Q: The target is the fimbrial protein SthA from Enterobacteriaceae: MKVNLLNGSVVVLLASLGSVTQATAANNEVTFVGSVLDTACTVTVNNGQSTVELGGTLKSDLAAQGDTGAPKTFSILLSGCPTDGPTAAYIKFSGETDGNNTYFKNTATSSAATNVAVLIKQGEHTVEVNDGNAAIMLPSAGGDVNVDYTAQLVATATGATKGAVSSTLTYNVSYQ

The starting design is a 75-residue minibinder: SPEEEARRRSDAKMQALEDEALTSDDPERIARAFEELVQEIERRDPPDEQWLARARKGKEIALEEVRRERARRQQ

In silico complex, binder last:
Amino acid sequence: MKVNLLNGSVVVLLASLGSVTQATAANNEVTFVGSVLDTACTVTVNNGQSTVELGGTLKSDLAAQGDTGAPKTFSILLSGCPTDGPTAAYIKFSGETDGNNTYFKNTATSSAATNVAVLIKQGEHTVEVNDGNAAIMLPSAGGDVNVDYTAQLVATATGATKGAVSSTLTYNVSYQ
Amino acid sequence: SPEEEARRRSDAKMQALEDEALTSDDPERIARAFEELVQEIERRDPPDEQWLARARKGKEIALEEVRRERARRQQ
């Protein structure tokens, strides 16, 4: 159970909280867990929603290795960047890999789909797991910069199976 | 005044070059946009030294990404 006890007071039973069961892994979603490592800009992922829902993907759309489901857009907003501040920002997404550093592993724990992972892109650029990504140039006048990404399911082998997909990513932002 | 109009055109050009560098996803285009921005800033009297240093750094960053992409293509 990843949530703290909701509250408490009576508490312990709280354990009751598991009752919300808070659907511990919503099917076909990516959850972002991030921290700000630098204070140049304020970083907001997916408009403040911690979860990107990928929706359902037909097993037949994932028949062969490399097949992808429908992409879902999410954004990262760098706001309040200072005038004459850093020249660029870099966003690094960290998580478990499926094979190489191209795919984020499906870490769903119940009824998990197999041979399926998550692919993230920034424009046409594939986002690499646990590695730096392309620089986001920041305006000399400061202000806000919005960066669009997509996430989608991807078959890692022939024979993807039905089931839940979940991946939890940590992001870190640095500046130059 | 003709001088004010020339200044306005130069200001617009510099902003357009920075905007291209901010919005392109092609690091070679980004590097070229910053190089042209550097040249345009250098023509001003006096040049804005803070902006000039920043544009030069932007060019350096973009050129490093060009090198990284070329290395990836050779794998």

How does it sit?

A: Every structure and outcome here is a computed estimate, and none has been measured. From the binder's first helix, Glu18 hydrogen-bonds to target Ser140, and Leu22 rests against Met137, Leu138 and Pro139. Phe34, on the second helix, also meets Met137. On the third, Arg54 hydrogen-bonds to the target backbone at Gly85, Pro86, Leu138 and Pro139. Lys57 and Ile61 lie against Thr87 and Gln176, with Ile61 also reaching Met137. This design is the first baseline.

Q: Is the R54E mutant a tighter or looser binder than the baseline?

A: Far looser, the prediction says, with no reliable placement on the target. Arginine can donate hydrogen bonds to backbone carbonyls in both target loops. Glutamate is shorter, negative and unable to donate them, which probably explains the loss.

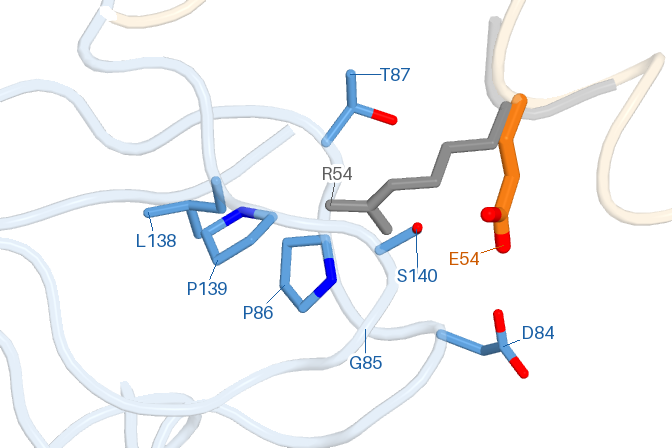
R54E overlaid on the earlier pose near target Gly85, Pro86, Leu138 and Pro139, with the old side chain gray, the new one orange and target residues blue. Throughout, dashed lines are the polar contacts of just the one model drawn; the text counts only contacts that most of the models share.

Q: Does I61S gain or lose affinity?

A: It is predicted to lose a great deal, and its position becomes uncertain. Small, polar serine presumably cannot fill the space isoleucine occupies between target Thr87, Met137 and Gln176.

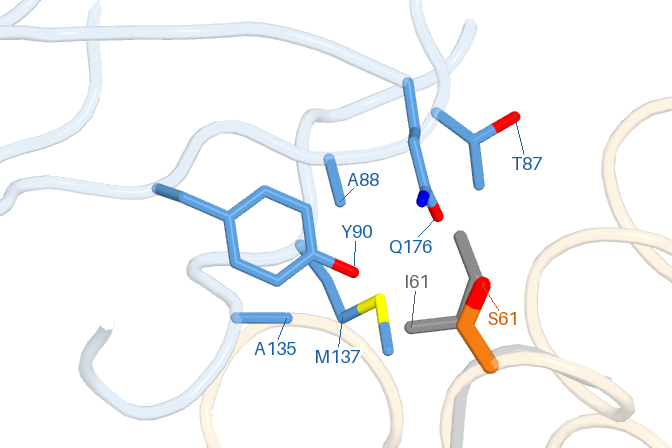
I61S overlaid on the earlier pose beside target Thr87, Met137 and Gln176.

Q: Does F34Y/E65M raise, lower or preserve binding?

A: It raises predicted binding. Tyr34 keeps phenylalanine's contact with target Met137. On the third helix, Glu65 only grazes target Ala134, whereas Met65 settles against Ala135. A nonpolar chain plausibly suits these alanines better than a charge, though neither change is isolated. Both enter the baseline.

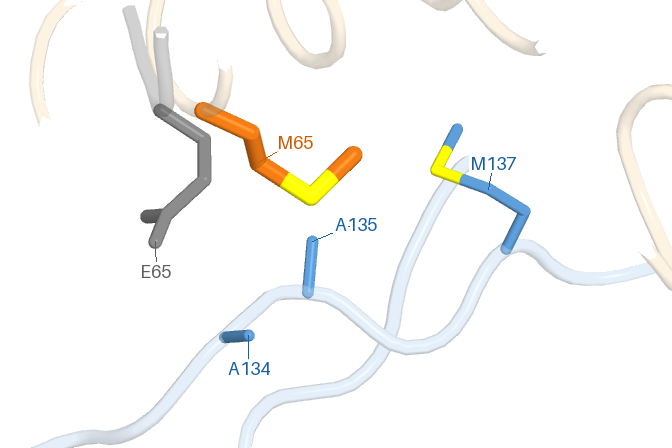
E65M beside target Ala134, Ala135 and Met137.

Q: Where does E18R/I61M land relative to the baseline?

A: Far below it in the prediction, with no dependable pose. The changes remove the glutamate bonded to target Ser140 and the branched side chain fitted against Thr87, Ala88, Met137 and Gln176. Either could be responsible.

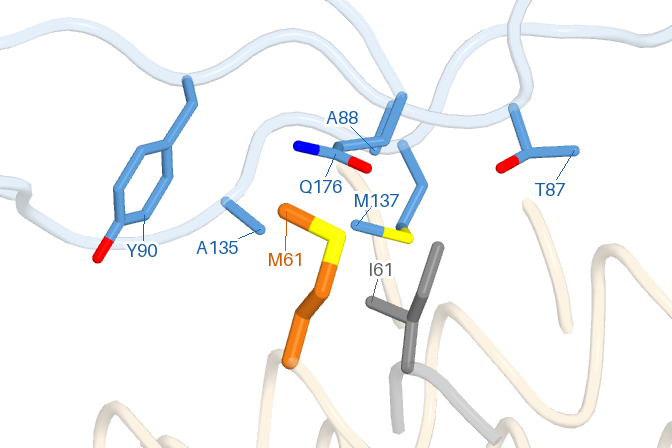
I61M near target Thr87, Ala88, Met137 and Gln176.

Q: Is P27Y tighter or looser?

A: Much looser as modelled, and it cannot be placed with confidence. Pro27, on the binder's second helix, has no consistent target contact, so the contacts do not explain this.

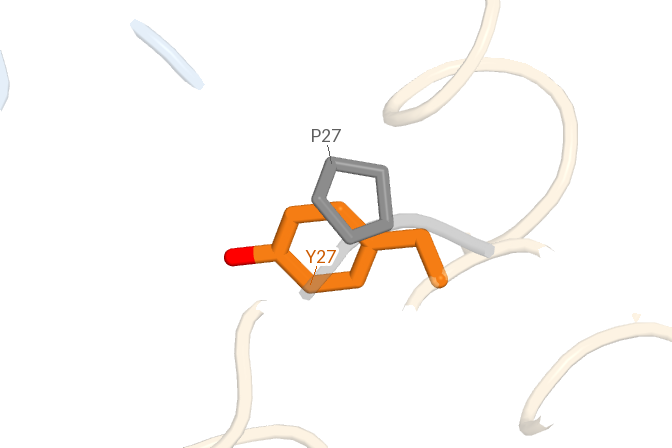
P27Y overlaid on the earlier pose, with no target residue close enough to draw.

Q: Does R68Y/E69I gain or lose?

A: It loses predicted affinity. On the third helix, Arg68 only brushes target Gly132, while Tyr68 hydrogen-bonds to Asp131 and meets Asn133. Ile69 gives up glutamate's faint contact with target His125, and binder Arg72 gains a salt bridge to Glu128. The added contacts do not translate into a better design.

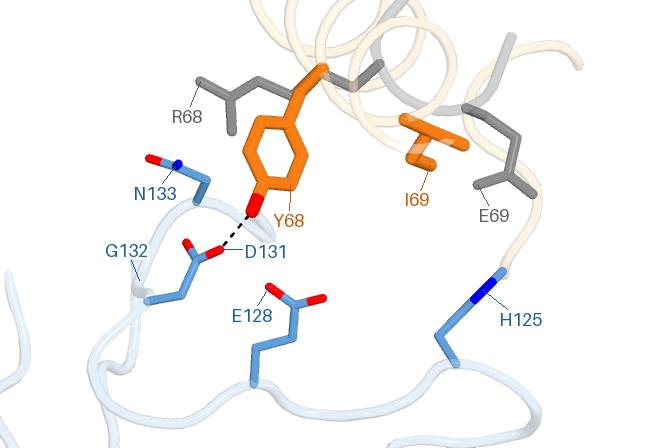
R68Y/E69I near target His125, Glu128, Asp131 and Asn133.

Q: What does D45G/K57R do to binding?

A: It lowers it, by the prediction. Loop position 45 stays off the target with either residue. Arg57 adds a hydrogen bond to target Thr87 but lacks lysine's contact with Gln176. Binder Arg72 pairs with Glu128, while binder Gln50 and Arg54 lose contact with Asp84 and Thr87, respectively. Those losses, or a more flexible glycine loop, may outweigh the gains.

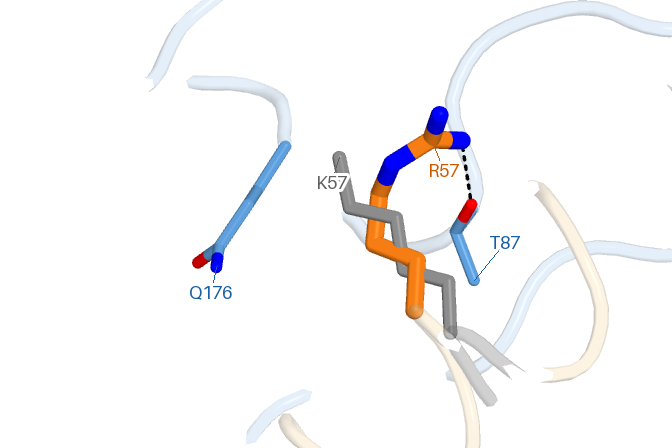
K57R beside target Thr87 and Gln176.

Q: Where does R8A/E18N land?

A: Far below the baseline as computed, without a trustworthy pose. Arg8, on the first helix, has no stable target contact, whereas Glu18 bonds to Ser140. Shorter, neutral asparagine may fail to keep those bonds, though an effect of R8A cannot be excluded.

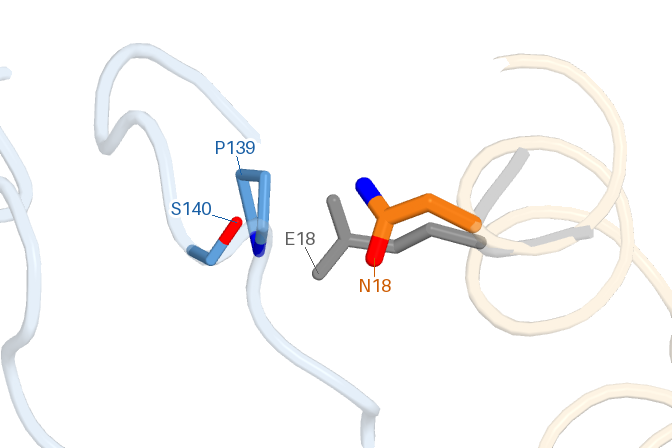
E18N overlaid on the earlier pose near target Pro139 and Ser140.

Q: Is D25N/M65V tighter or looser?

A: Looser, in the prediction. In the binder's first loop, position 25 goes from skimming target His125 to making a backbone hydrogen bond with it, and binder Arg72 again pairs with Glu128. But Val65 hardly reaches target Ala135, where methionine rests, so the shorter chain may be the cost.

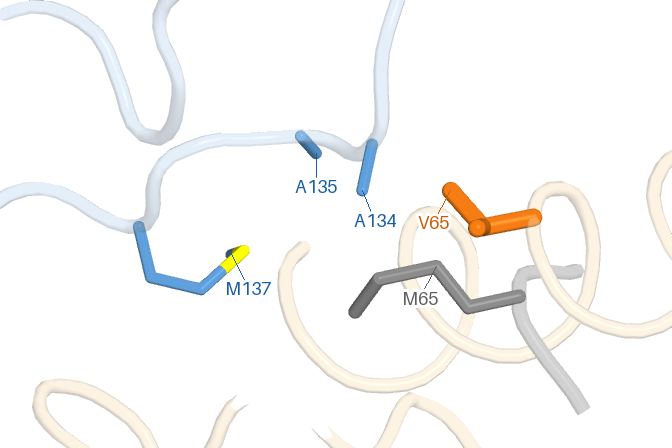
M65V beside target Ala134, Ala135 and Met137.

Q: Does Q50K/W51Q gain or lose?

A: It gains predicted affinity. On the third helix, Gln50 lies against target Asp84 and Trp51 grazes Ser140, yet neither replacement holds a target contact. Binder Arg68 picks up Asn133, and Arg54 drops its bond to Pro139. The contacts offer no clear reason for the gain. Both changes join the baseline.

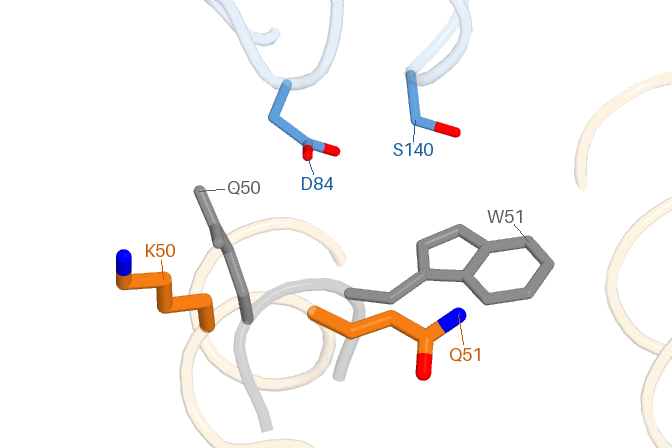
Q50K/W51Q near target Asp84 and Ser140.

Q: On this baseline, does P27Y raise, lower or preserve binding?

A: It raises predicted binding. Where proline makes no lasting contact, tyrosine lies against target His125, Ala134 and Ala135 and hydrogen-bonds to the Ala135 backbone. Binder Asp25 gains hydrogen bonds to Glu124 and His125, while Arg68 leaves Asn133. The ring seems to extend the interface. Since the same change fares badly without Q50K/W51Q, its benefit appears to depend on context. Tyr27 is carried forward.

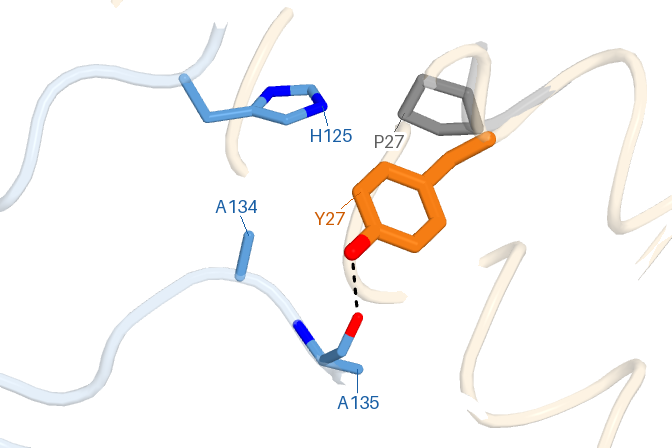
P27Y beside target His125, Ala134 and Ala135.

Q: Where does L22E/E69S land?

A: Far below the baseline in the prediction, with its placement in doubt. Glu22 puts a charge where leucine covers nonpolar target Met137, Leu138 and Pro139. Ser69 is probably too short for the hydrogen bond that Glu69 now makes to His125. Both could hurt.

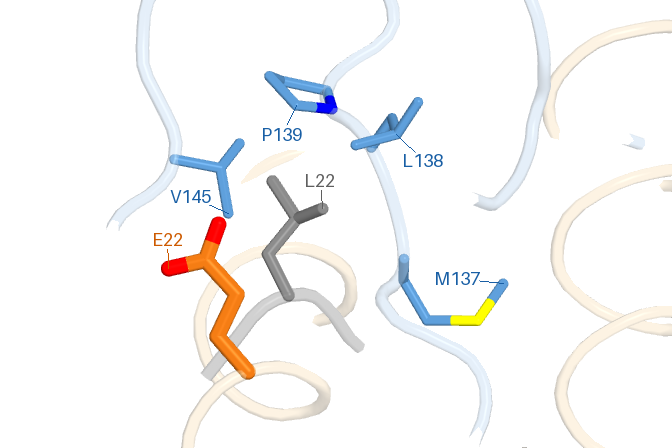
L22E overlaid on the earlier pose near target Met137, Leu138 and Pro139.

Q: Is K57R/G58Y tighter or looser?

A: Far looser as modelled. Arg57 again trades target Gln176 for a bond to Thr87. Gly58 scarcely meets Thr87 and Met137, whereas Tyr58 presses against both and bonds to the Leu138 backbone. Despite new contacts elsewhere, binder Glu18 loses Ser140 and Leu22 loses Met137. The ring may crowd the first helix out of place, though it is not tested alone.

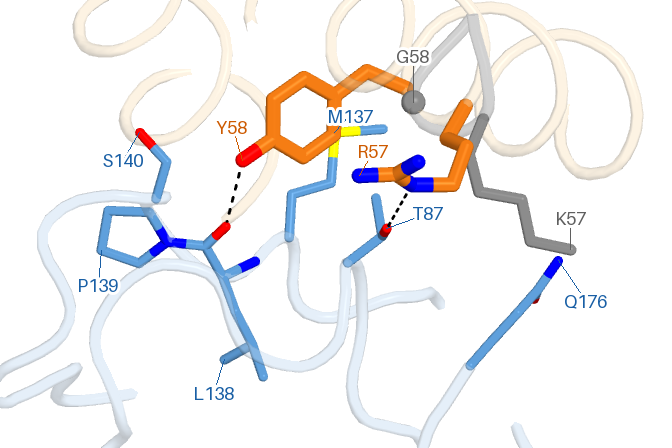
K57R/G58Y near target Thr87, Met137, Leu138 and Gln176.

Q: Does D25E/E69M gain or lose?

A: It loses heavily in predicted affinity. Glu25 keeps none of aspartate's bonds to target Glu124 and His125, and Met69 exchanges a His125 bond for a glancing contact with Ala134. The binder shifts, pulling Glu18 off Ser140 and Leu22 off Met137. The bonds around His125 may help hold the whole pose.

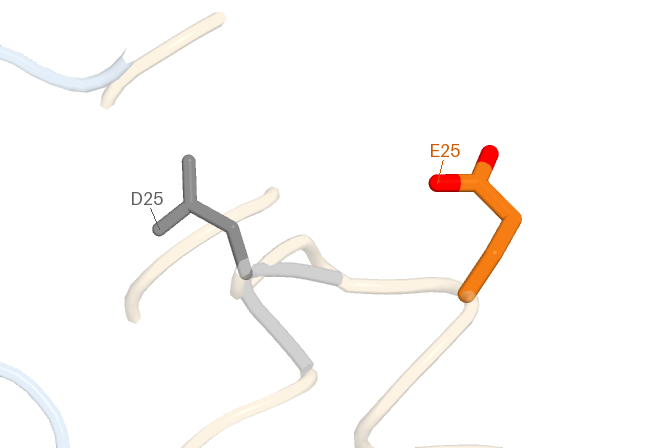
D25E with the old binder overlaid on the new pose and no target residue close enough to draw.

Q: What does E69D do to binding?

A: The prediction lowers it sharply. Aspartate keeps the charge but is one carbon shorter, and the bond to target His125 disappears. Binder Leu22 also moves from Met137, Leu138 and Pro139 to Val145. With only one change made, reach appears to matter at position 69.

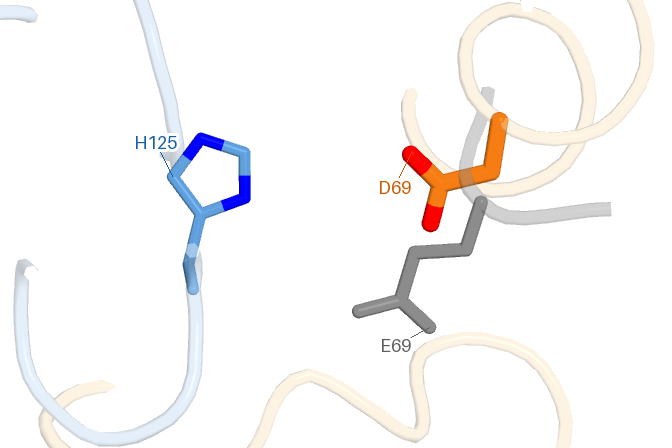
E69D near target His125.

Q: Where does E18R/D25E land?

A: Far below the baseline, as computed. Arg18 abandons target Pro139 and Ser140 for Val145 and the Met137 backbone, while Glu25 again loses Glu124 and His125. The binder slides so that its Asp11 takes over Ser140 and Leu22 leaves its nonpolar patch. This suggests that Ser140 favors an acidic partner, though the loss cannot be assigned to one change.

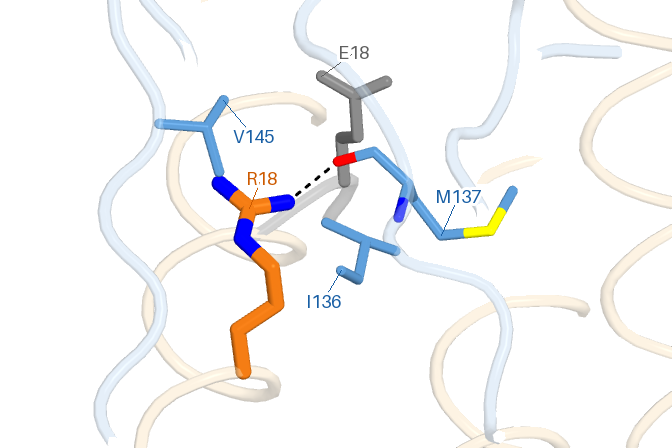
E18R near target Met137 and Val145, with the old binder overlaid on the new pose.

Q: Is Y27F tighter or looser?

A: Neither; predicted affinity is about the same, and the baseline keeps tyrosine. Phenylalanine still covers target His125, Ala134 and Ala135 but lacks the hydrogen bond to Ala135. The ring therefore seems to matter more than the hydroxyl.

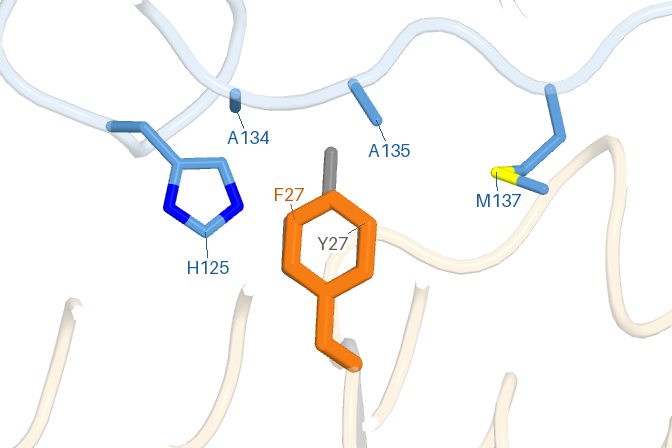
Y27F beside target His125, Ala134 and Ala135.

Q: Does Y27M/M65W gain or lose?

A: It loses predicted affinity. Met27 keeps target Ala134 and Ala135 but drops His125 and the hydrogen bond. Trp65 keeps Ala134, leaves Ala135 and reaches His125 and Asn133. Binder Asp25 loses Glu124 and its backbone bond to His125, so relocating the aromatic bulk may disturb that loop.

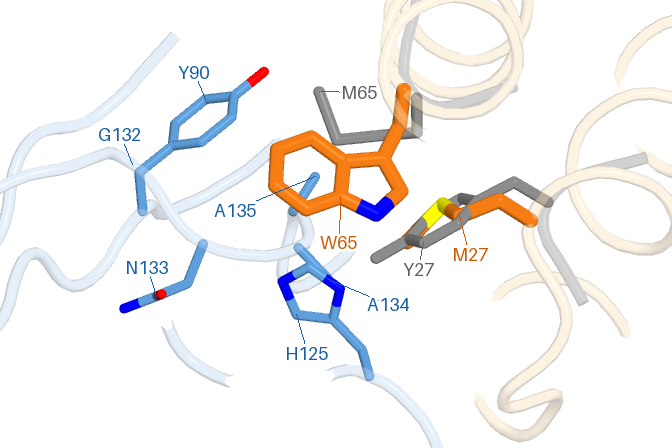
Y27M/M65W near target His125, Asn133, Ala134 and Ala135.

Q: Which design is best overall?

A: The one carrying P27Y/F34Y/Q50K/W51Q/E65M, which has a confidently modelled interface and is predicted to bind far better than the start: SPEEEARRRSDAKMQALEDEALTSDDYERIARAYEELVQEIERRDPPDEKQLARARKGKEIALEMVRRERARRQQ

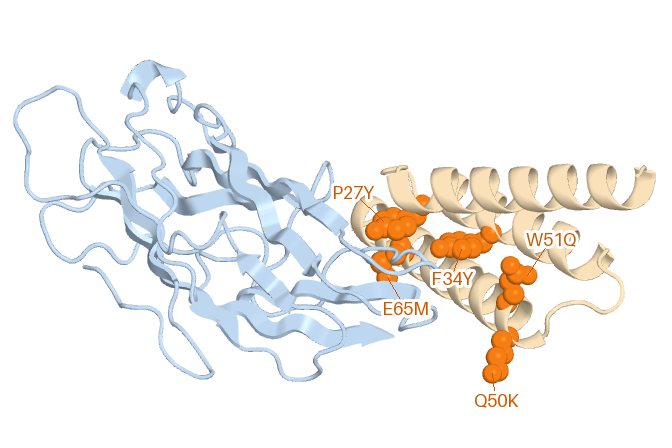
The final complex, with the target pale blue, the binder pale orange and side chains that differ from the start as orange spheres.

Q: What does this target want from a binder?

A: The predictions favor nonpolar cover around target Met137, supplied by binder Leu22, Tyr34 and Ile61. They extend that cover across Ala134 and Ala135 with Met65 and an aromatic ring at 27, which helps only once Q50K/W51Q is present.

Around this core, they favor polar side chains of the proper length. Binder Arg54 bonds to the target backbone at Gly85, Pro86 and Leu138, Glu18 to Ser140, Asp25 to Glu124 and His125, and Glu69 to His125. Binder Lys57 spans Thr87 and Gln176, while Arg68 and Arg72 add contacts to Gly132 and Glu128.

The clearest things to avoid are glutamate at binder position 54, serine at 61 and aspartate at 69. Paired changes also caution against replacing Glu18, charging position 22, lengthening Asp25, arginine at 57, bulk at 58, and valine or tryptophan at 65. New contacts are predicted to be a poor trade when they displace the established ones.